# Fitting an antibody to the tensin-2 PTB domain

How does an antibody grip a surface where greasy side chains and exposed backbone lie beside flexible, positively charged arginines and lysines? Burying the first is usually favorable, but polar groups need partners to replace the water they lose. This site on the PTB domain of mouse tensin-2 posed that problem across both strands and loops.

Target sequence: ACSVLYLTSVETESLTGPQAVAKASSAALSCSPVPVPAIVHFKVSAQGITLTDNQRKLFFRRHYPVNSITFSSTDPQDRRWTNPDGATSKIFGFVAKKPGSPWENVCHLFAELDPDQPASAIVTFITKVLLGQR

Starting antibody Fv: VH: QVQLQESGPGLVKPSQTLSLTCSFSGFSLSTPQTGVGWIRQPSGKGLEWLAHIDYDDDKLYNPSLKSRLTISKDTSKNQVSLKITSVTAADTAVYFCAHAVGPGIYYDYWGQGTLVTVSS VL: DIQMTQSTSSLSASVGDRVTITCRASQSISGYLNWYQQKPGKAVKLLIYYASRLYSGVPSRFSGSGSGTDYTLTISSLQQEDFATYFCQQTYSLPTTFGQGTKLEIK

Every structure and effect on binding here came from computation rather than experiment. HC and LC mark the antibody's heavy and light chains, each numbered sequentially. Each round was compared with the best design so far, called the reference. The first reference was the starting Fv, which could not be placed reliably on the target.

## Round 1: HC P103S

HC P103S, applied to the starting Fv, yielded a looser predicted binder. Serine probably made CDR-H3 more flexible, but neither version had a dependable binding mode, so contacts could not explain the loss.

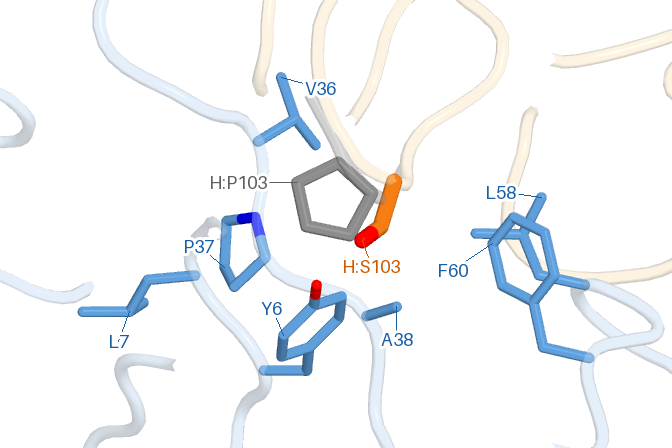
HC P103S near target Y6, V36 and A38, with the old side chain gray, the new one orange and target residues blue. These views use one predicted model apiece and draw its polar contacts as dashes; the discussion ignores those that don't recur across predictions.

## Round 2: LC R53E

Against the target, LC R53E made for a worse predicted binder. The swap reversed a charge in CDR-L2, though with the antibody's placement unsettled, no particular interaction could be blamed.

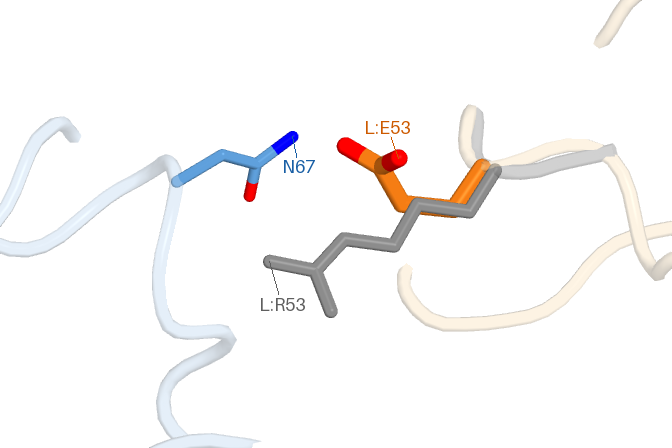
LC R53E near target N67, with the old binder laid onto the new pose.

## Round 3: HC Q33G

For HC Q33G, the computed verdict was destabilizing for binding. Glycine removed a polar side chain from CDR-H1 and gave its backbone more freedom. Again, there were no trustworthy contacts to interpret.

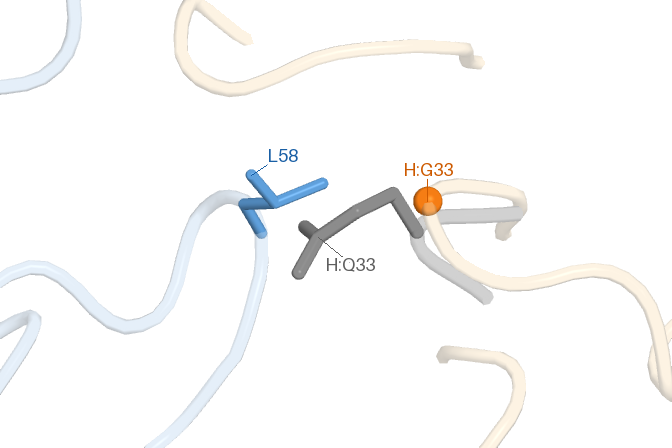
HC Q33G near target L58, with the old binder superimposed on the new pose.

## Round 4: LC Y92Q

LC Y92Q yielded a binder expected to hold more loosely. CDR-L3 traded a broad aromatic face for a flexible amide, and the complex remained too uncertain to show why that mattered. The starting Fv stayed the reference.

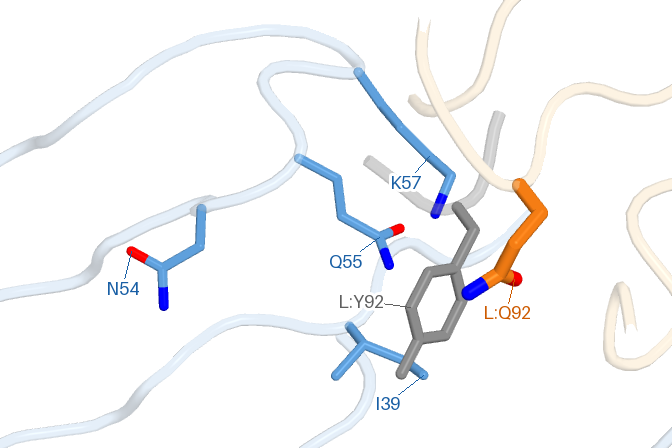
LC Y92Q near target I39, N54, Q55 and K57.

## Round 5: HC Q33M and HC G104V

Together, HC Q33M and HC G104V made for a better predicted binder, which became the reference.

A credible binding mode now emerged. In CDR-H1, HC M33 lay against the target's strand residues Y6, T8 and S9, while HC V104 in CDR-H3 rested on target V36 and A38. Both swaps added nonpolar surface, which plausibly suited the aromatic ring and small aliphatic groups there. Neither was tested alone, so the credit belonged to the pair.

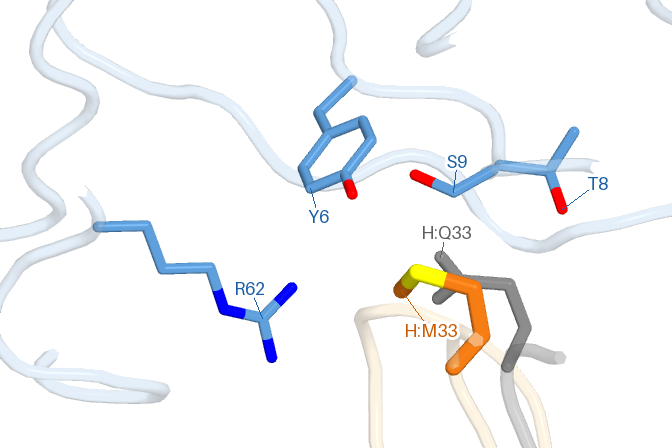
HC Q33M beside target Y6, T8, S9 and R62.

## Round 6: LC Y49V

The predicted verdict on LC Y49V was destabilizing. This framework tyrosine had covered target P33 and V36 and hydrogen-bonded to the backbone of target V34. Valine had neither the reach nor the hydroxyl, which may be why the complex lost its clear arrangement.

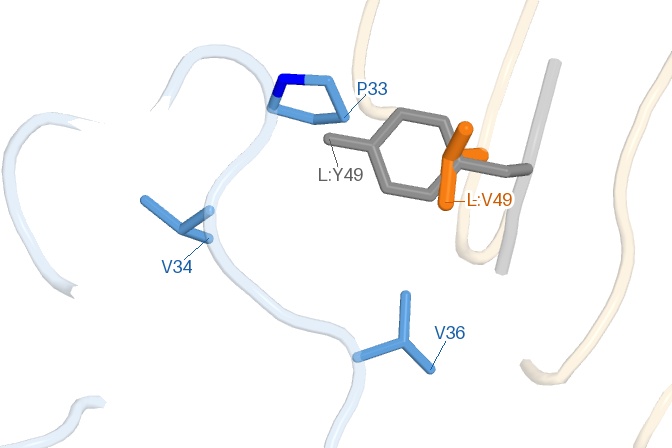
LC Y49V beside target P33, V34 and V36.

## Round 7: HC P103Y and LC T91F

HC P103Y with LC T91F yielded a far looser predicted binder. HC P103 had nestled against target Y6, L7 and A38, while the backbone of LC T91, in CDR-L3, had hydrogen-bonded to target R56. With bulky rings at both positions, no reliable placement remained. Crowding at either site or the loss of proline's rigidity could have been responsible.

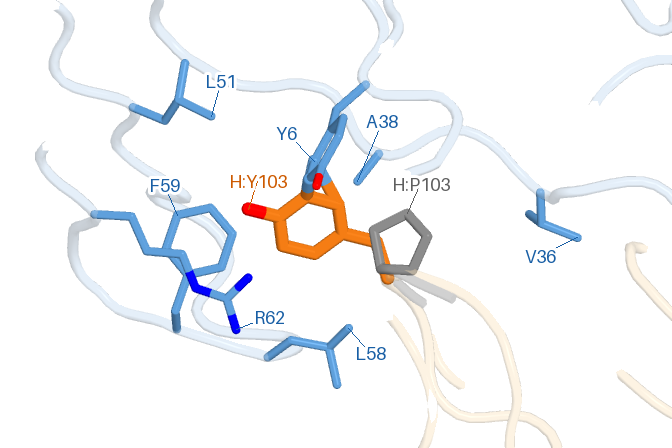
HC P103Y among target residues including Y6, V36, A38 and F59.

## Round 8: LC Y49F

LC Y49F made for a far worse binder in the prediction. Phenylalanine kept the ring that had met target P33 and V36, dropping only the hydroxyl, yet the binding mode became uncertain.

Both replacements at this position lacked that hydroxyl, suggesting that its bond to the target V34 backbone helped this reference. The contacts did not explain why phenylalanine fared worse than valine.

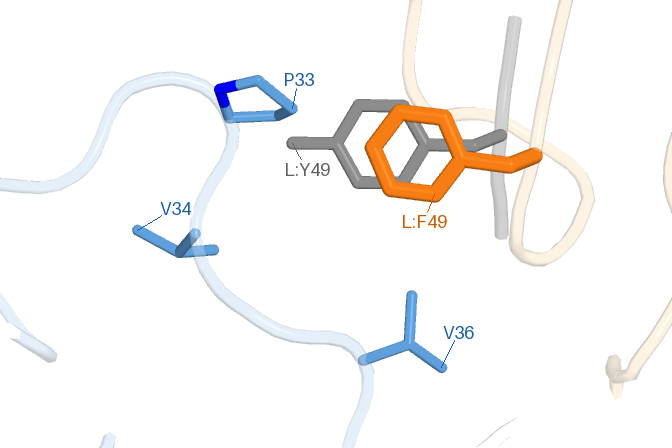
LC Y49F beside target P33, V34 and V36.

## Round 9: HC T31A

For HC T31A, the computed verdict was roughly neutral, and the swap was not kept. Threonine and alanine alike only grazed target E11 from CDR-H1.

Elsewhere, HC S30 and HC Y55 gained hydrogen bonds to target K98 and S9, respectively, and HC P32 met target V10. Meanwhile, HC V104 left target A38, and LC Y32 lost its hold on target V36 and the P37 backbone. These shifts may have cancelled out.

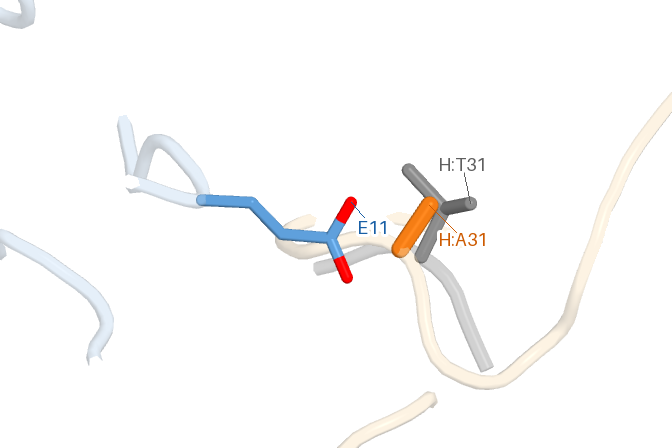
HC T31A next to target E11.

## Round 10: LC Y50V and LC S93D

Applied together, LC Y50V and LC S93D yielded a much looser modelled binder. LC Y50 in CDR-L2 had leaned on target V36 and P84, while LC S93 in CDR-L3 had only brushed target R56. The variant had no dependable placement. Losing the ring was a plausible cause, but the new charge could not be ruled out.

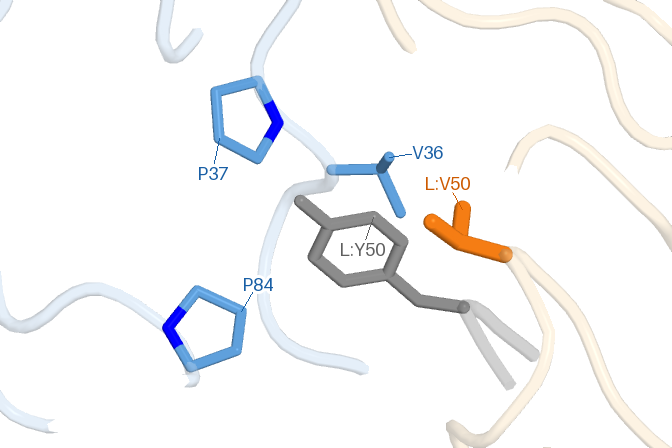
LC Y50V near target V36, P37 and P84.

## Round 11: HC T31N and LC S93Q

HC T31N plus LC S93Q made for a worse predicted binder. The original residues had made only glancing contact with target E11 and R56, respectively, yet with the larger amides the binding mode was no longer clear. Such faint contacts offered little explanation.

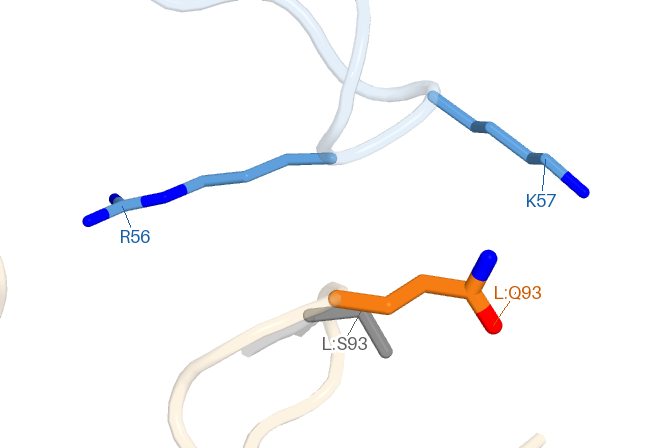
LC S93Q near target R56 and K57.

## Round 12: HC L60S and LC L94T

The computed verdict on HC L60S with LC L94T was destabilizing. In CDR-H2, HC L60 had skimmed target L58 and F60, whereas serine skimmed only L58. In CDR-L3, LC L94 had pressed against target K57 and L58, whereas threonine met target R56.

HC H52, Y55 and D58 picked up contacts with target L58, R62 and the F60 backbone, respectively, but LC Y32 and T91 both let go of target R56. The gains apparently did not repay those losses and the missing leucine surface.

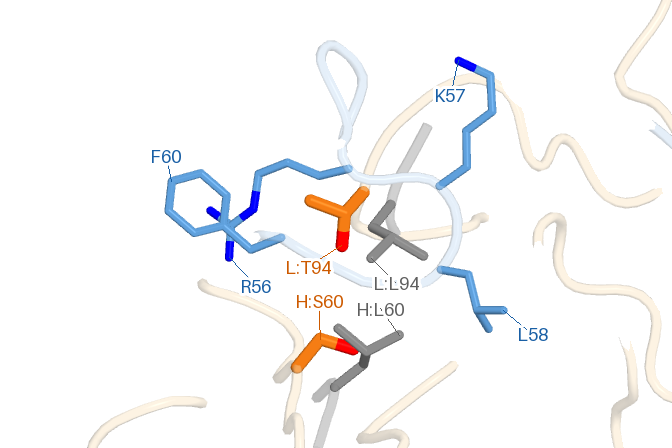
LC L94T and HC L60S around target R56, K57, L58 and F60.

## Round 13: HC T34V and HC D54Y

HC T34V with HC D54Y yielded a tighter predicted binder, and both swaps were carried forward.

The contacts did not explain the gain. HC position 34, in CDR-H1, had no lasting target contact before or after. In CDR-H2, HC D54 gave up a salt bridge to target R62 for a tyrosine that scarcely reached it. HC M33 also lost target T8, and LC Y32 lost target R56. Better support for the antibody's own loops, or a lower cost of shedding water, might have compensated.

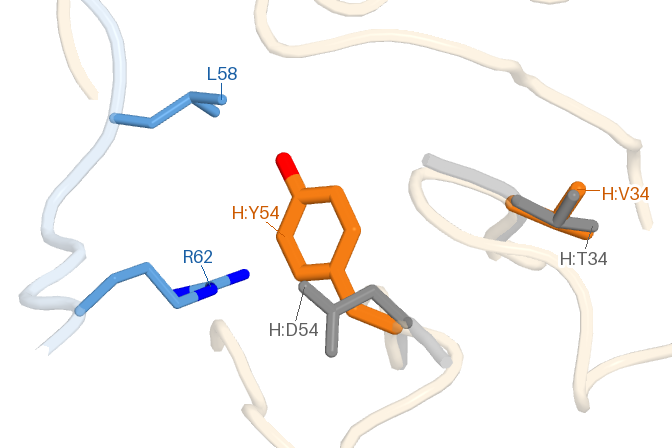
HC D54Y and HC T34V, with target L58 and R62.

## Round 14: LC Y55M

LC Y55M made for an essentially unchanged predicted binder and was not adopted. The CDR-L2 tyrosine had rested on target P33, while methionine found no steady partner. LC Y49 also lost its hydrogen bond to the target V34 backbone, so that bond was not always indispensable. New contacts from LC Y92 to target Q55 and from LC S93 to target K57 may have made up the difference.

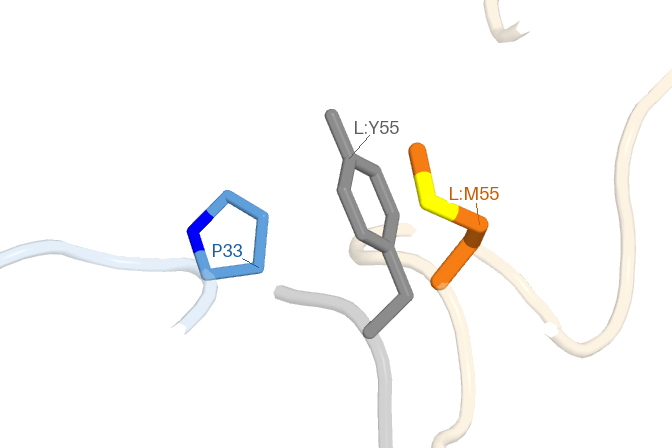
LC Y55M next to target P33.

## Round 15: HC P32N and LC Y55R

For HC P32N with LC Y55R, the predicted verdict was strongly destabilizing. HC P32 in CDR-H1 had fitted against target S9, E11 and V106, and LC Y55 against target P33. The variant could not be placed with confidence. Methionine's tolerance at LC position 55 cast suspicion on the lost proline, although a charged arginine could have done its own damage.

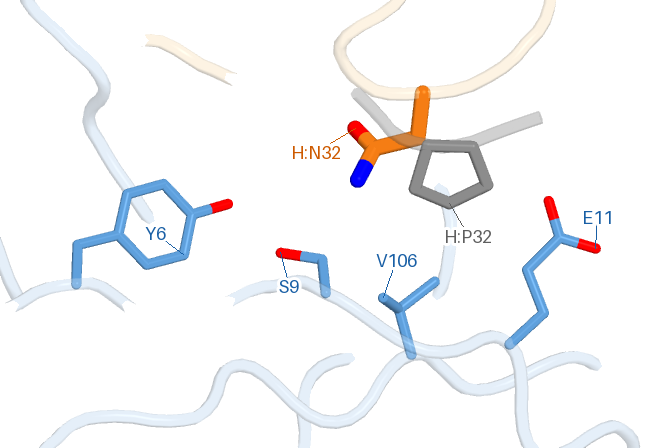
HC P32N near target Y6, S9, E11 and V106.

## Round 16: HC Y106F

HC Y106F yielded a binder predicted to hold more tightly, and it became the reference. Both rings sat against target P33 and V36 from CDR-H3, and LC Y92 gained contact with target K57.

Unlike LC Y49, this tyrosine had shown no hydrogen bond to the target. Removing its hydroxyl probably preserved the packing while sparing the cost of burying a polar group against nonpolar side chains.

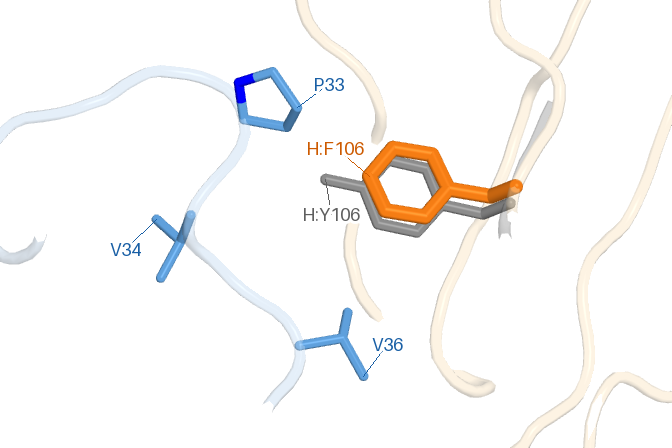
HC Y106F beside target P33, V34 and V36.

## Round 17: HC P103G and LC Y92Q

HC P103G and LC Y92Q made for a far worse modelled binder. HC P103 had contacted target Y6 and A38, LC Y92 had lain along target K57, and without them the binding mode became unreliable.

Every variant lacking this proline had lost ground, consistent with a role in shaping CDR-H3. However, LC Y92Q alone had also hurt the starting Fv, so either swap could have contributed.

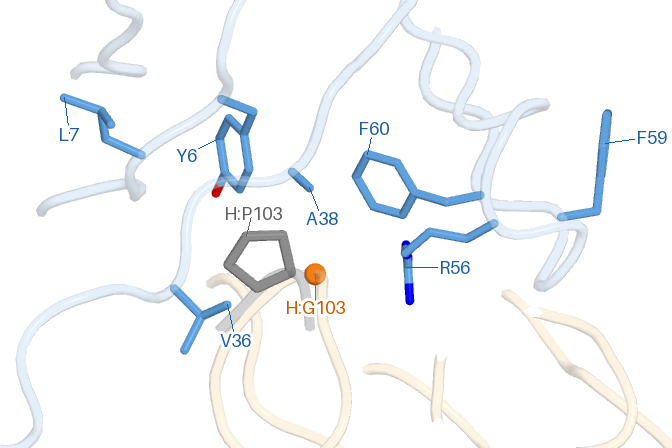
HC P103G among target residues including Y6, L7, V36 and A38.

## Round 18: HC M33D and HC Y107I

The computed verdict on HC M33D with HC Y107I was strongly destabilizing. HC M33 had covered target Y6 and S9, while HC Y107 in CDR-H3 had no persistent target contact. No convincing placement survived. Short, charged aspartate was probably a poor substitute for methionine's packing, though isoleucine might also have disturbed CDR-H3.

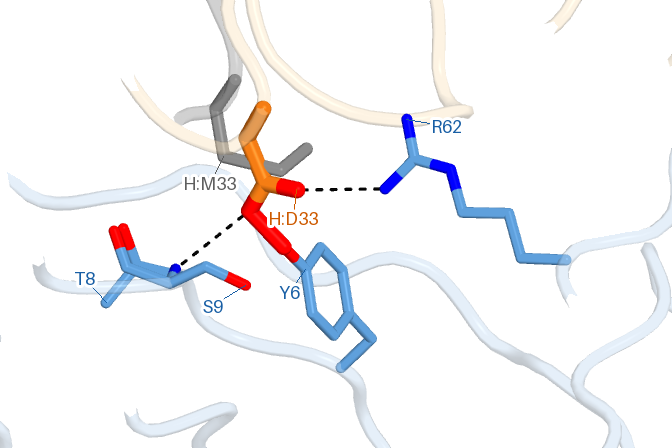
HC M33D beside target Y6, T8, S9 and R62.

## The final design: HC Q33M, T34V, D54Y, G104V and Y106F

The round 16 reference finished as the best design. It was predicted to bind far better than the starting Fv, with moderate confidence in its modelled interface.

Final sequence: VH: QVQLQESGPGLVKPSQTLSLTCSFSGFSLSTPMVGVGWIRQPSGKGLEWLAHIYYDDDKLYNPSLKSRLTISKDTSKNQVSLKITSVTAADTAVYFCAHAVGPVIFYDYWGQGTLVTVSS VL: DIQMTQSTSSLSASVGDRVTITCRASQSISGYLNWYQQKPGKAVKLLIYYASRLYSGVPSRFSGSGSGTDYTLTISSLQQEDFATYFCQQTYSLPTTFGQGTKLEIK

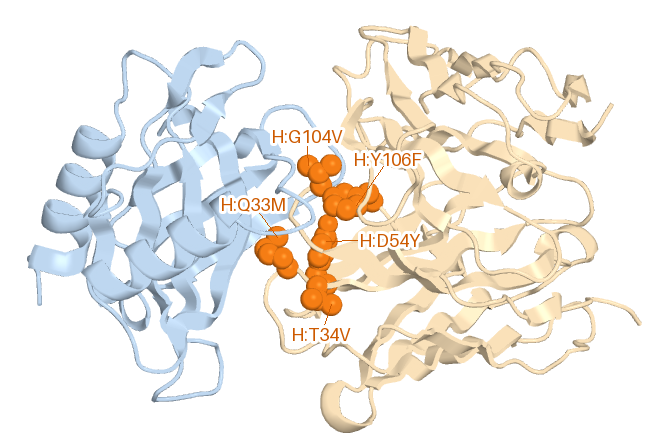
The whole final complex, with the target pale blue, the binder pale orange and side chains that differ from the start as orange spheres.

## What this target wants from a binder

The predictions favored nonpolar cover for target P33, V36 and A38, supplied by valine at HC 104 and phenylalanine at HC 106. Around them, LC Y32, Y49 and Y50 added aromatic packing, while LC Y32, Y49 and R53 hydrogen-bonded to the target loop's backbone.

Along the strands, they favored methionine at HC 33 and prolines at HC 32 and 103, though the evidence came mostly from paired swaps. Acidic HC D56 and D58 formed salt bridges with target R62, while the one from HC D54 was dispensable. HC S30, HC L60 and LC Y92 extended the interface to target K98, F59 and K57, respectively.

The predictions argued against replacing those prolines, putting glycine or aspartate at HC 33, reversing the charge of LC R53, or shrinking LC Y49, Y50 or Y92. Tyrosine hydroxyls needed individual judgment: the favored design kept one at LC 49, where it had a backbone partner, and shed one at HC 106, where the ring alone did the packing.